# Designing a minibinder against a Bacillaceae DUF2777 protein

The site on this DUF2777 domain-containing protein from Bacillaceae mixes aromatic, charged and polar groups across helices, strands and loops. A binder has to cover the oily parts while repaying each polar group it buries for the water that group loses. The structures and binding outcomes here all come from prediction, and none has been measured.

Target sequence, possibly one domain of the protein: MASSLRKKLLHTQERSCMTGNICSFEGEWLFFEEDADEGKLVDTMDLSEMQVFNDGKWTHAIWLSEGKIKIESKELFLTDSHMIRIRRRLPFAFEQLLRSLDDDSFIRFTGELNQLGYSIYDCIYCYNHLLFTNKKLKTACTSFYQFDNEDSICGVQHHCLPTDQILDRFEFTTSHGKRSILMLKK

Starting minibinder, 68 residues: MKRKIVSDKAEKIFRLLERLREEFGVDVRIHVDDNQVTIIFNDKEFVFNKNDFKQIIELLEQMLFMYQ

Computed backbone of the complex, before any changes:
Amino acid sequence: MASSLRKKLLHTQERSCMTGNICSFEGEWLFFEEDADEGKLVDTMDLSEMQVFNDGKWTHAIWLSEGKIKIESKELFLTDSHMIRIRRRLPFAFEQLLRSLDDDSFIRFTGELNQLGYSIYDCIYCYNHLLFTNKKLKTACTSFYQFDNEDSICGVQHHCLPTDQILDRFEFTTSHGKRSILMLKK
Amino acid sequence: MKRKIVSDKAEKIFRLLERLREEFGVDVRIHVDDNQVTIIFNDKEFVFNKNDFKQIIELLEQMLFMYQ
């Protein structure tokens, strides 16, 4: 119910996927994004929602091994002419932040970020101090997140206050000087 | 991952672990099985897929930053 709304919001985020092709080079399988980035090892990617452009449509594909994929009931081998779409991976520390938010807090955080023009998949840096603190010690901490939507940058300062009612304060600042503050209660 | 673990990334992970333990006395451990790598920091566990070297390095670097 609430978790399905979170999943839907994650899937509708802008820039959530990379489009490109997969090919073999010197015994390794590499994904090459359409932009002129270097190839990335397929082993390091999240292929759980992989899609192949087939017969004019993006079709769910299952990676079997060594360039072999399964589309519906059929198996085929990928070539460099097959267009592939793969979901971007979030930085680990940022993924952990999102998991620590209840569904209402997640929706409000994501909503504020989106209203400023950024997607959760725009996160390029995350220092999440909460990973390393013991909440029982009620220690104040500050975390930092950076988002890049290809046009501008948004920095976020996240303050967690040491009270019995945990209060999260997110201060958003864009490279164009726009500021926003979001206050969340447990 | 076992036969090719001597990659630059695997070496960096072990150097970060050693530095945390020896320079800062941090209670950090690593468990590797067939499918997962688990980093144990005090009483917390962080679970990764075996190919998540970049994310493991990022975690350890953030941990190190906390003690500097």

Every substitution is made in the binder and judged against the template, meaning the best design so far. The first template is the starting design, which cannot be placed reliably on the target.

Trial 1. Phe48 to Val shrinks an aromatic residue in the binder's third strand, whose contacts are unknown. Taken alone, the Val48 variant may well bind less tightly than the template, according to the prediction, and is dropped. Its placement is also uncertain, so no contact explains the loss.

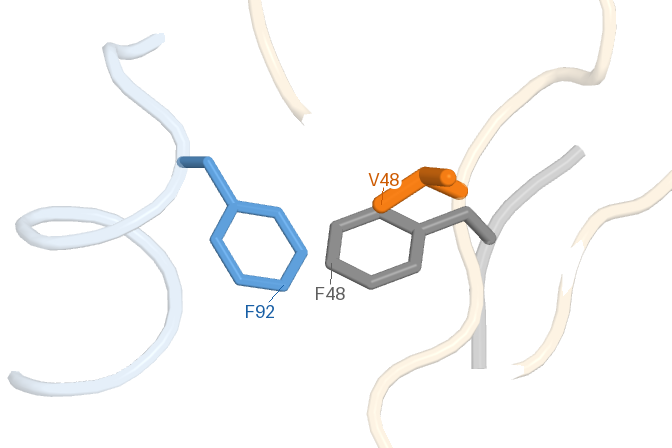
Binder Phe48 to Val near target Phe92, with the old side chain gray, the new one orange and the target blue. These views use one predicted model apiece and draw its polar contacts as dashes; the text counts only contacts that most of the models share.

Trial 2. Met63 to Leu branches a flexible hydrophobic side chain in the second helix, again with no known partner. The predicted consequence is preserved binding, and the template stays. No trustworthy complex emerges, but the two residues are similar in size and polarity, which may explain the indifference.

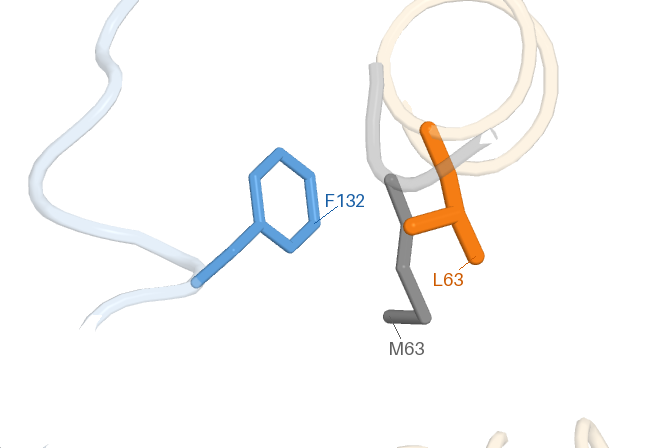
Binder Met63 to Leu near target Phe132.

Trial 3. Asp52 to Asn removes a loop charge, and Leu59 to Pro alters the second helix; neither original has assignable contacts. With both, the computed affinity falls, and the pair is discarded. The binding mode remains unresolved. Proline tends to break helices, but its effect cannot be separated from that of Asn52.

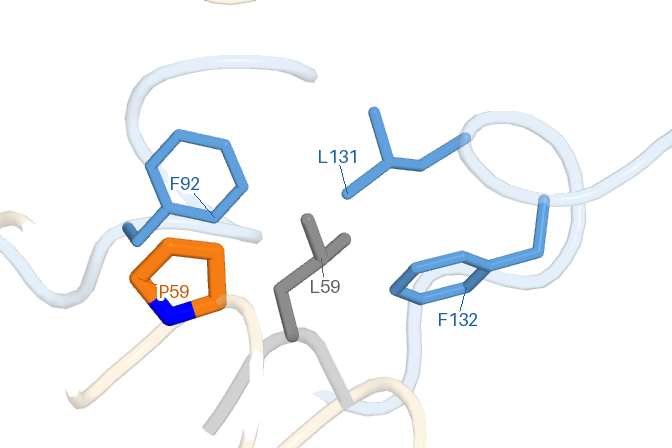
Binder Leu59 to Pro near target Phe92, Leu131 and Phe132.

Trial 4. Phe48 to Trp and Asp52 to Tyr add bulk to the third strand and the following loop, where contacts are still undefined. Judged against the template, the variant's modelled hold is looser, and neither change is kept. It finds no dependable position on the target, and either substitution could be responsible.

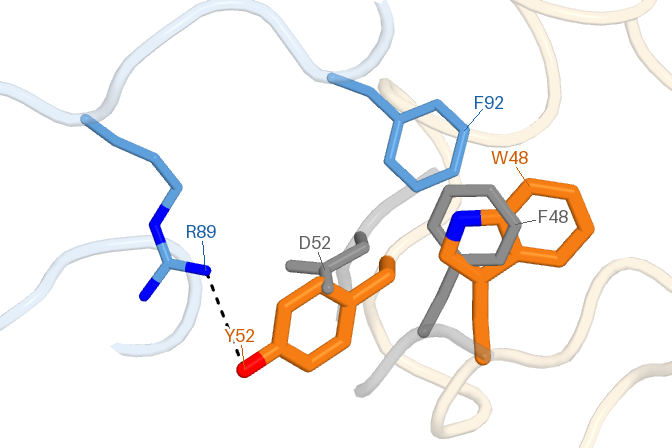
Binder Phe48 to Trp and Asp52 to Tyr near target Arg89 and Phe92.

Trial 5. Asn51 to Gln lengthens a loop amide, and Leu59 to Met unbranches a helix side chain; neither has known contacts. Together they are predicted to bind less tightly than the template, which is retained. Without a reliable complex, the cause is unclear.

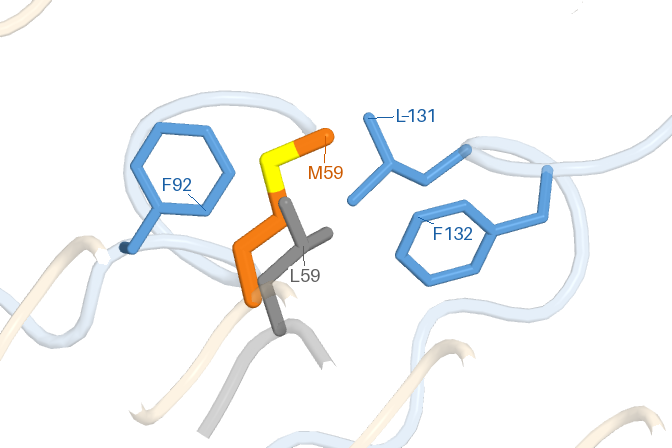
Binder Leu59 to Met near target Phe92, Leu131 and Phe132.

Trial 6. Gln62 to Asn shortens an amide in the second helix, with no established partner, by one methylene. The predicted consequence is greatly strengthened binding, and this design becomes the template. The binder now docks in a well-defined way. Asn62 hydrogen-bonds to the backbone of target Cys126 and Asn128 and rests against target Tyr127 and Phe132. The shorter side chain probably presents its amide at the right distance while letting the helix lie close.

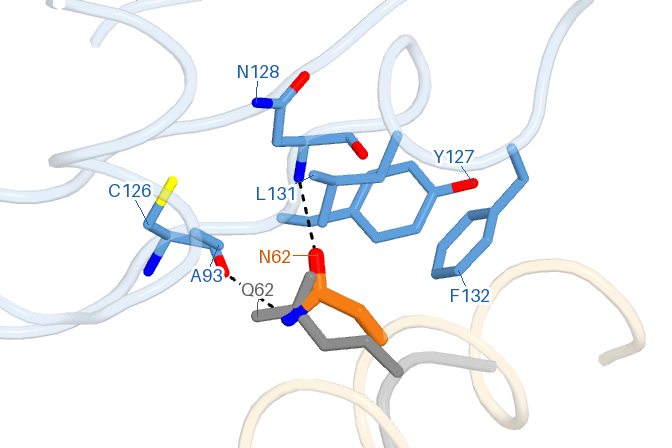
Binder Gln62 to Asn among target Ala93, Cys126, Tyr127, Asn128, Leu131 and Phe132.

Trial 7. Gln55 to Asn applies the same shortening earlier in that helix, where glutamine touches target Phe92. With Asn55, the computed affinity stays about where it was, and Gln55 is kept. Asparagine still reaches the ring, so the extra length seems unneeded in this template. Elsewhere, binder Lys2 gains a salt bridge to target Glu28.

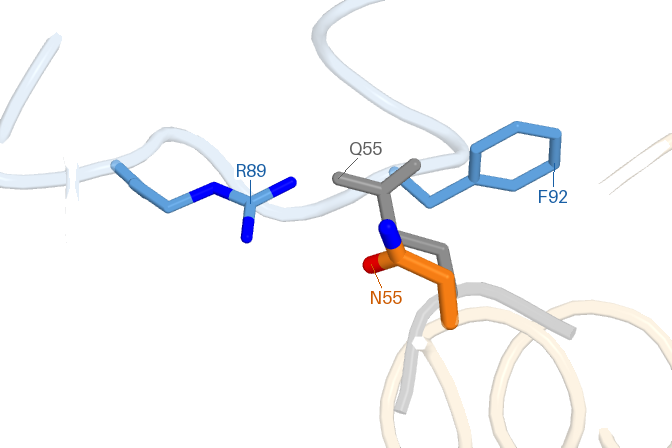
Binder Gln55 to Asn near target Arg89 and Phe92.

Trial 8. Phe48 to Asn puts a small polar group in place of a ring that now lies against target Phe92. Judged against the template, the variant's predicted hold is far looser, and it is dropped. The defined binding mode disappears. Asparagine probably cannot supply the hydrophobic surface that covers the target's ring, a reading that also fits the decline with valine in trial 1.

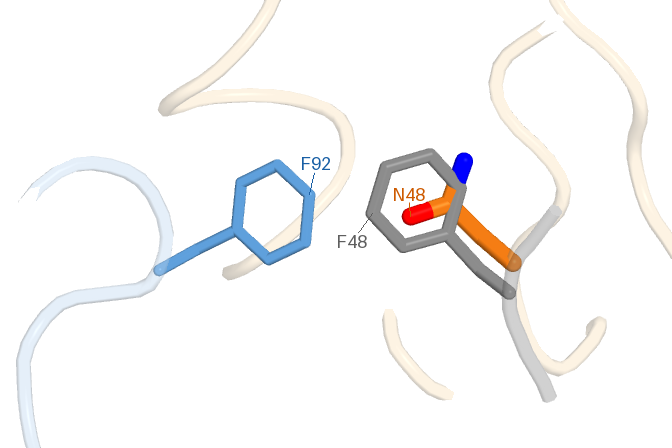
Binder Phe48 to Asn near target Phe92.

Trial 9. Glu58 to Arg reverses a charge in the second helix. The glutamate touches target Pro91, Phe92 and Ala93 and hydrogen-bonds to the backbone of the last two. Taken alone, the Arg58 variant is expected to bind far less tightly, so Glu58 stays. The binder can no longer be placed with confidence. These target residues lie at the start of a helix, where free backbone NH groups likely welcome a carboxylate and offer little to a bulky, positive hydrogen-bond donor.

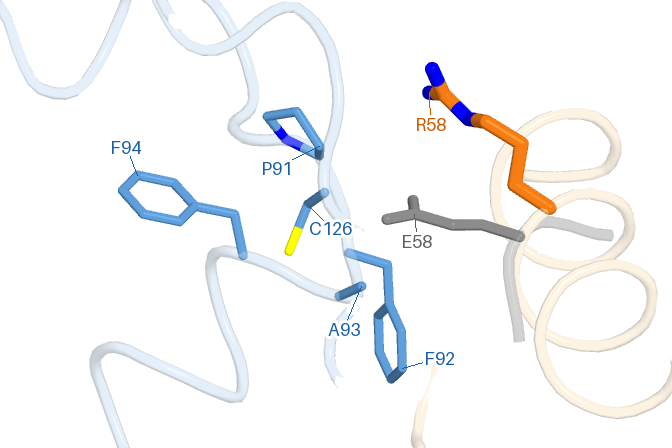
Binder Glu58 to Arg near target Pro91, Phe92 and Ala93.

Trial 10. Lys9 to Tyr changes a first-helix residue with no lasting target contact, while Met66 to Phe changes a second-helix residue touching target Tyr127, His129 and Phe132. The predicted consequence is strengthened binding, and both enter the template. Phe66 keeps those partners and adds target Thr133, while Tyr9 stays clear of the interface. Binder Phe46 shifts from target Phe132 to Phe92, and binder Met1 and Lys2 engage target Phe25 and Glu28, respectively. A ring plausibly suits the aromatic patch at position 66, but the pair shares the credit.

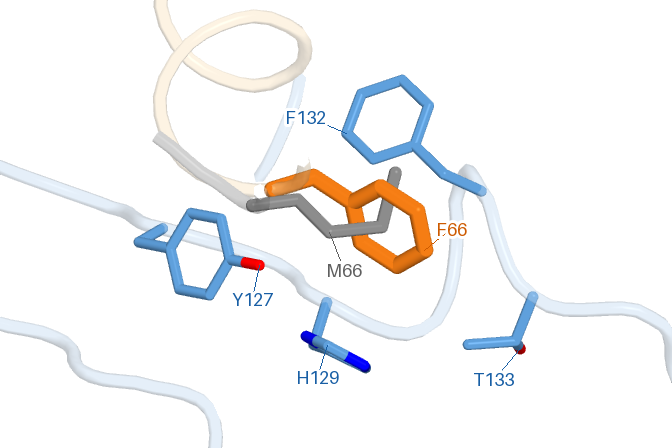
Binder Met66 to Phe among target Tyr127, His129, Phe132 and Thr133.

Trial 11. Gln55 to Asn is tried in the current template, where glutamine touches target Arg89 and Phe92 and hydrogen-bonds to the arginine. With Asn55, the computed affinity falls sharply, and the change is dropped. Only the contact with target Phe92 remains at this position. Binder Asn51 also leaves target Asp43, and binder Phe66 leaves target Tyr127. Glutamine's length probably matters once it reaches the arginine, which it does not in trial 7, so one substitution can behave differently in two templates.

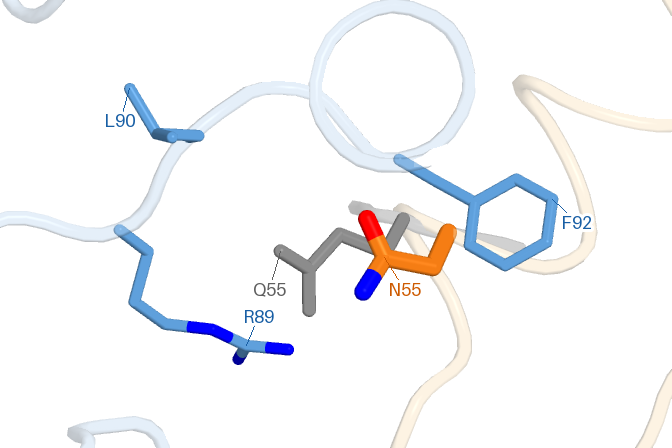
Binder Gln55 to Asn near target Arg89, Leu90 and Phe92.

Trial 12. Phe66 to Leu replaces the ring that meets target Tyr127, His129, Phe132 and Thr133. Judged against the template, the variant's modelled hold is looser, so Phe66 stays. Leucine retains only target Phe132, and binder Met1 and Lys2 lose their partners, although binder Lys44 and Asn62 pick up contacts nearby. Hydrophobicity alone seems insufficient, as the broad, flat ring spans more of this patch.

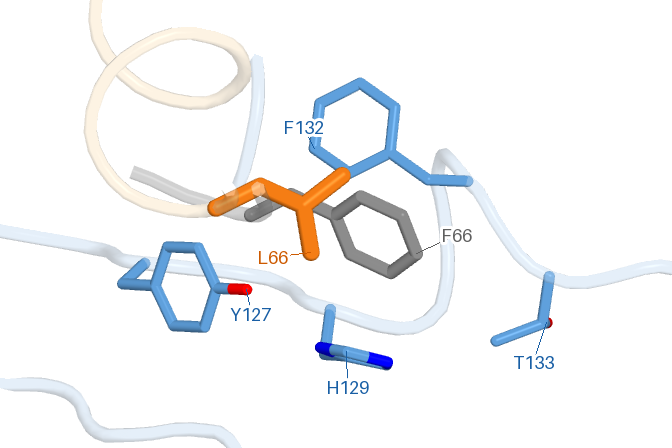
Binder Phe66 to Leu near target Tyr127, His129, Phe132 and Thr133.

Trial 13. Glu58 to Asp shortens the acid that touches target Pro91 and Phe92 and bonds to the backbone of target Phe92 and Ala93. Taken alone, the Asp58 variant is predicted to bind more tightly, and it becomes the template. Aspartate keeps the backbone bonds but gives up target Pro91. The binder's N-terminus also rearranges, leaving target Phe25 and Glu28 at Met1 and Lys2 and gaining target Asn21, Phe32 and Asp37 at Lys2 and Arg3. The shorter, less flexible acid may make the same bonds at a lower cost in freedom of motion.

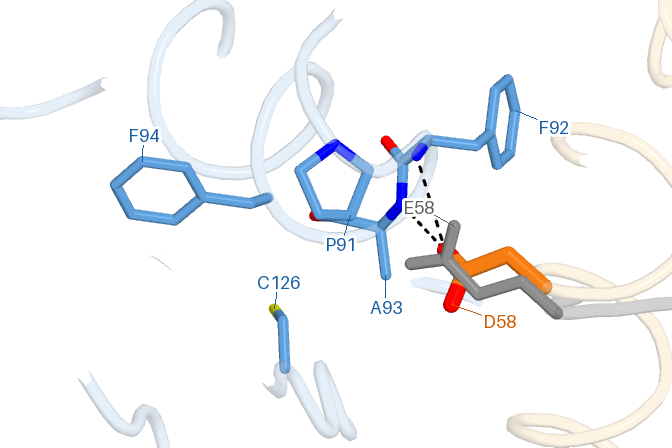
Binder Glu58 to Asp near target Pro91, Phe92 and Ala93.

Trial 14. Asp58 to Ala removes the carboxylate that bonds to the backbone of target Phe92 and Ala93. The predicted consequence is weakened binding, and Asp58 is retained. Alanine makes no persistent contact, the binder shifts, and its N-terminus trades partners again. Together with the arginine and glutamate results, this suggests that the position needs a hydrogen-bond acceptor, and that being small is not enough.

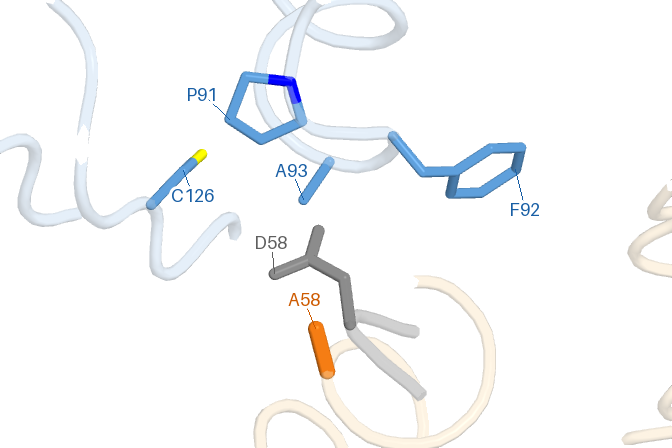
Binder Asp58 to Ala near target Pro91, Phe92 and Ala93.

Trial 15. Ile5 to His alters the binder's N-terminal loop, where isoleucine touches target Glu38 and Gly39 and shares a backbone hydrogen bond with the glycine. With His5, the computed affinity is essentially unchanged, and the template stands. Histidine holds no stable contact, and binder Lys2 and Arg3 lose their recently gained partners. Binder Met1 finds target Phe32 and binder Arg3 pairs with target Glu26, which may compensate.

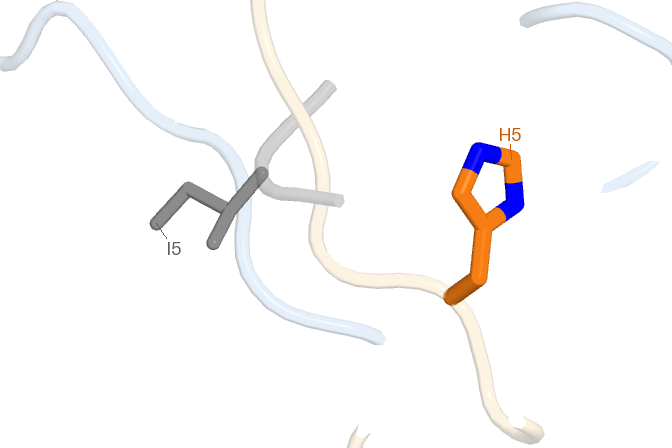
Binder Ile5 to His, with the old binder overlaid on the new pose and no target residue near enough to draw.

Trial 16. Ile5 to Ala trims the same residue, next to target Glu38 and Gly39, to a methyl group. Judged against the template, the variant's predicted hold is neither firmer nor looser, and Ile5 stays. Alanine only grazes target Leu41, and the same Lys2 and Arg3 contacts vanish. Since nothing replaces them this time, they probably contribute little.

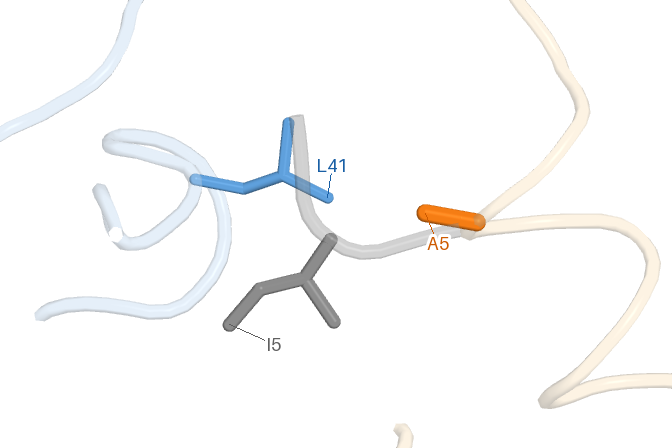
Binder Ile5 to Ala near target Leu41, with the old binder overlaid on the new pose.

Trial 17. Arg3 to Thr and Asn51 to Ser change two loops. Arg3 forms a salt bridge with target Glu38 and backbone bonds with target Asp37 and Gly39, while Asn51 touches target Asp43. Together, the substitutions are predicted to bind about as tightly as the template, and neither is adopted. Thr3 makes no lasting contact, binder Lys2 and Lys4 lose partners, and binder Ile5 meets target Leu41. Ser51 adds a hydrogen bond to the backbone of target Asp43. Both changes may be neutral, or they may cancel.

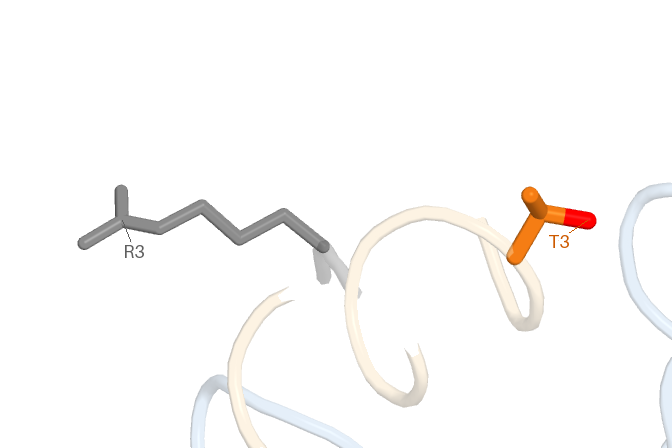
Binder Arg3 to Thr, with the old binder overlaid on the new pose and no target residue near enough to draw.

The best design overall comes from trial 13 and carries Lys9 to Tyr, Glu58 to Asp, Gln62 to Asn and Met66 to Phe. It has a confidently modelled interface and is predicted to bind far better than the starting design.

Final sequence: MKRKIVSDYAEKIFRLLERLREEFGVDVRIHVDDNQVTIIFNDKEFVFNKNDFKQIIDLLENMLFFYQ

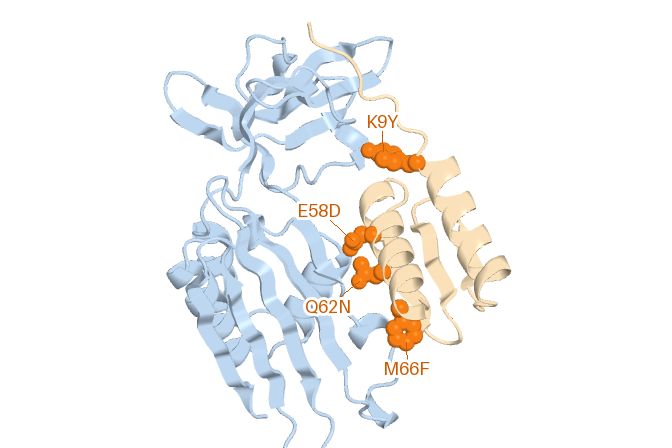
The final complex, with the target pale blue, the binder pale orange and side chains that differ from the start as orange spheres.

The predictions favor a binder whose second helix anchors to exposed target backbone through short polar side chains. Position 62 prefers asparagine to glutamine, bonding to target Cys126 and Asn128. Position 58 prefers an acid, ideally aspartate, facing target Phe92 and Ala93. Shortening is not a general rule, since position 55 needs glutamine's reach once it engages target Arg89.

Around these anchors, the models favor hydrophobic cover for the target's rings. Binder Phe48 lies on target Phe92, and binder Phe66 spans target Tyr127, His129 and Phe132. Binder Phe41, Phe46, Leu59, Met63 and Phe65 complete this surface, though their individual worth is not established. The N-terminal loop makes many contacts but sheds them at little predicted cost. The changes to avoid, according to the predictions, are arginine or alanine at 58, valine or asparagine at 48, leucine at 66 and, in the later template, asparagine at 55.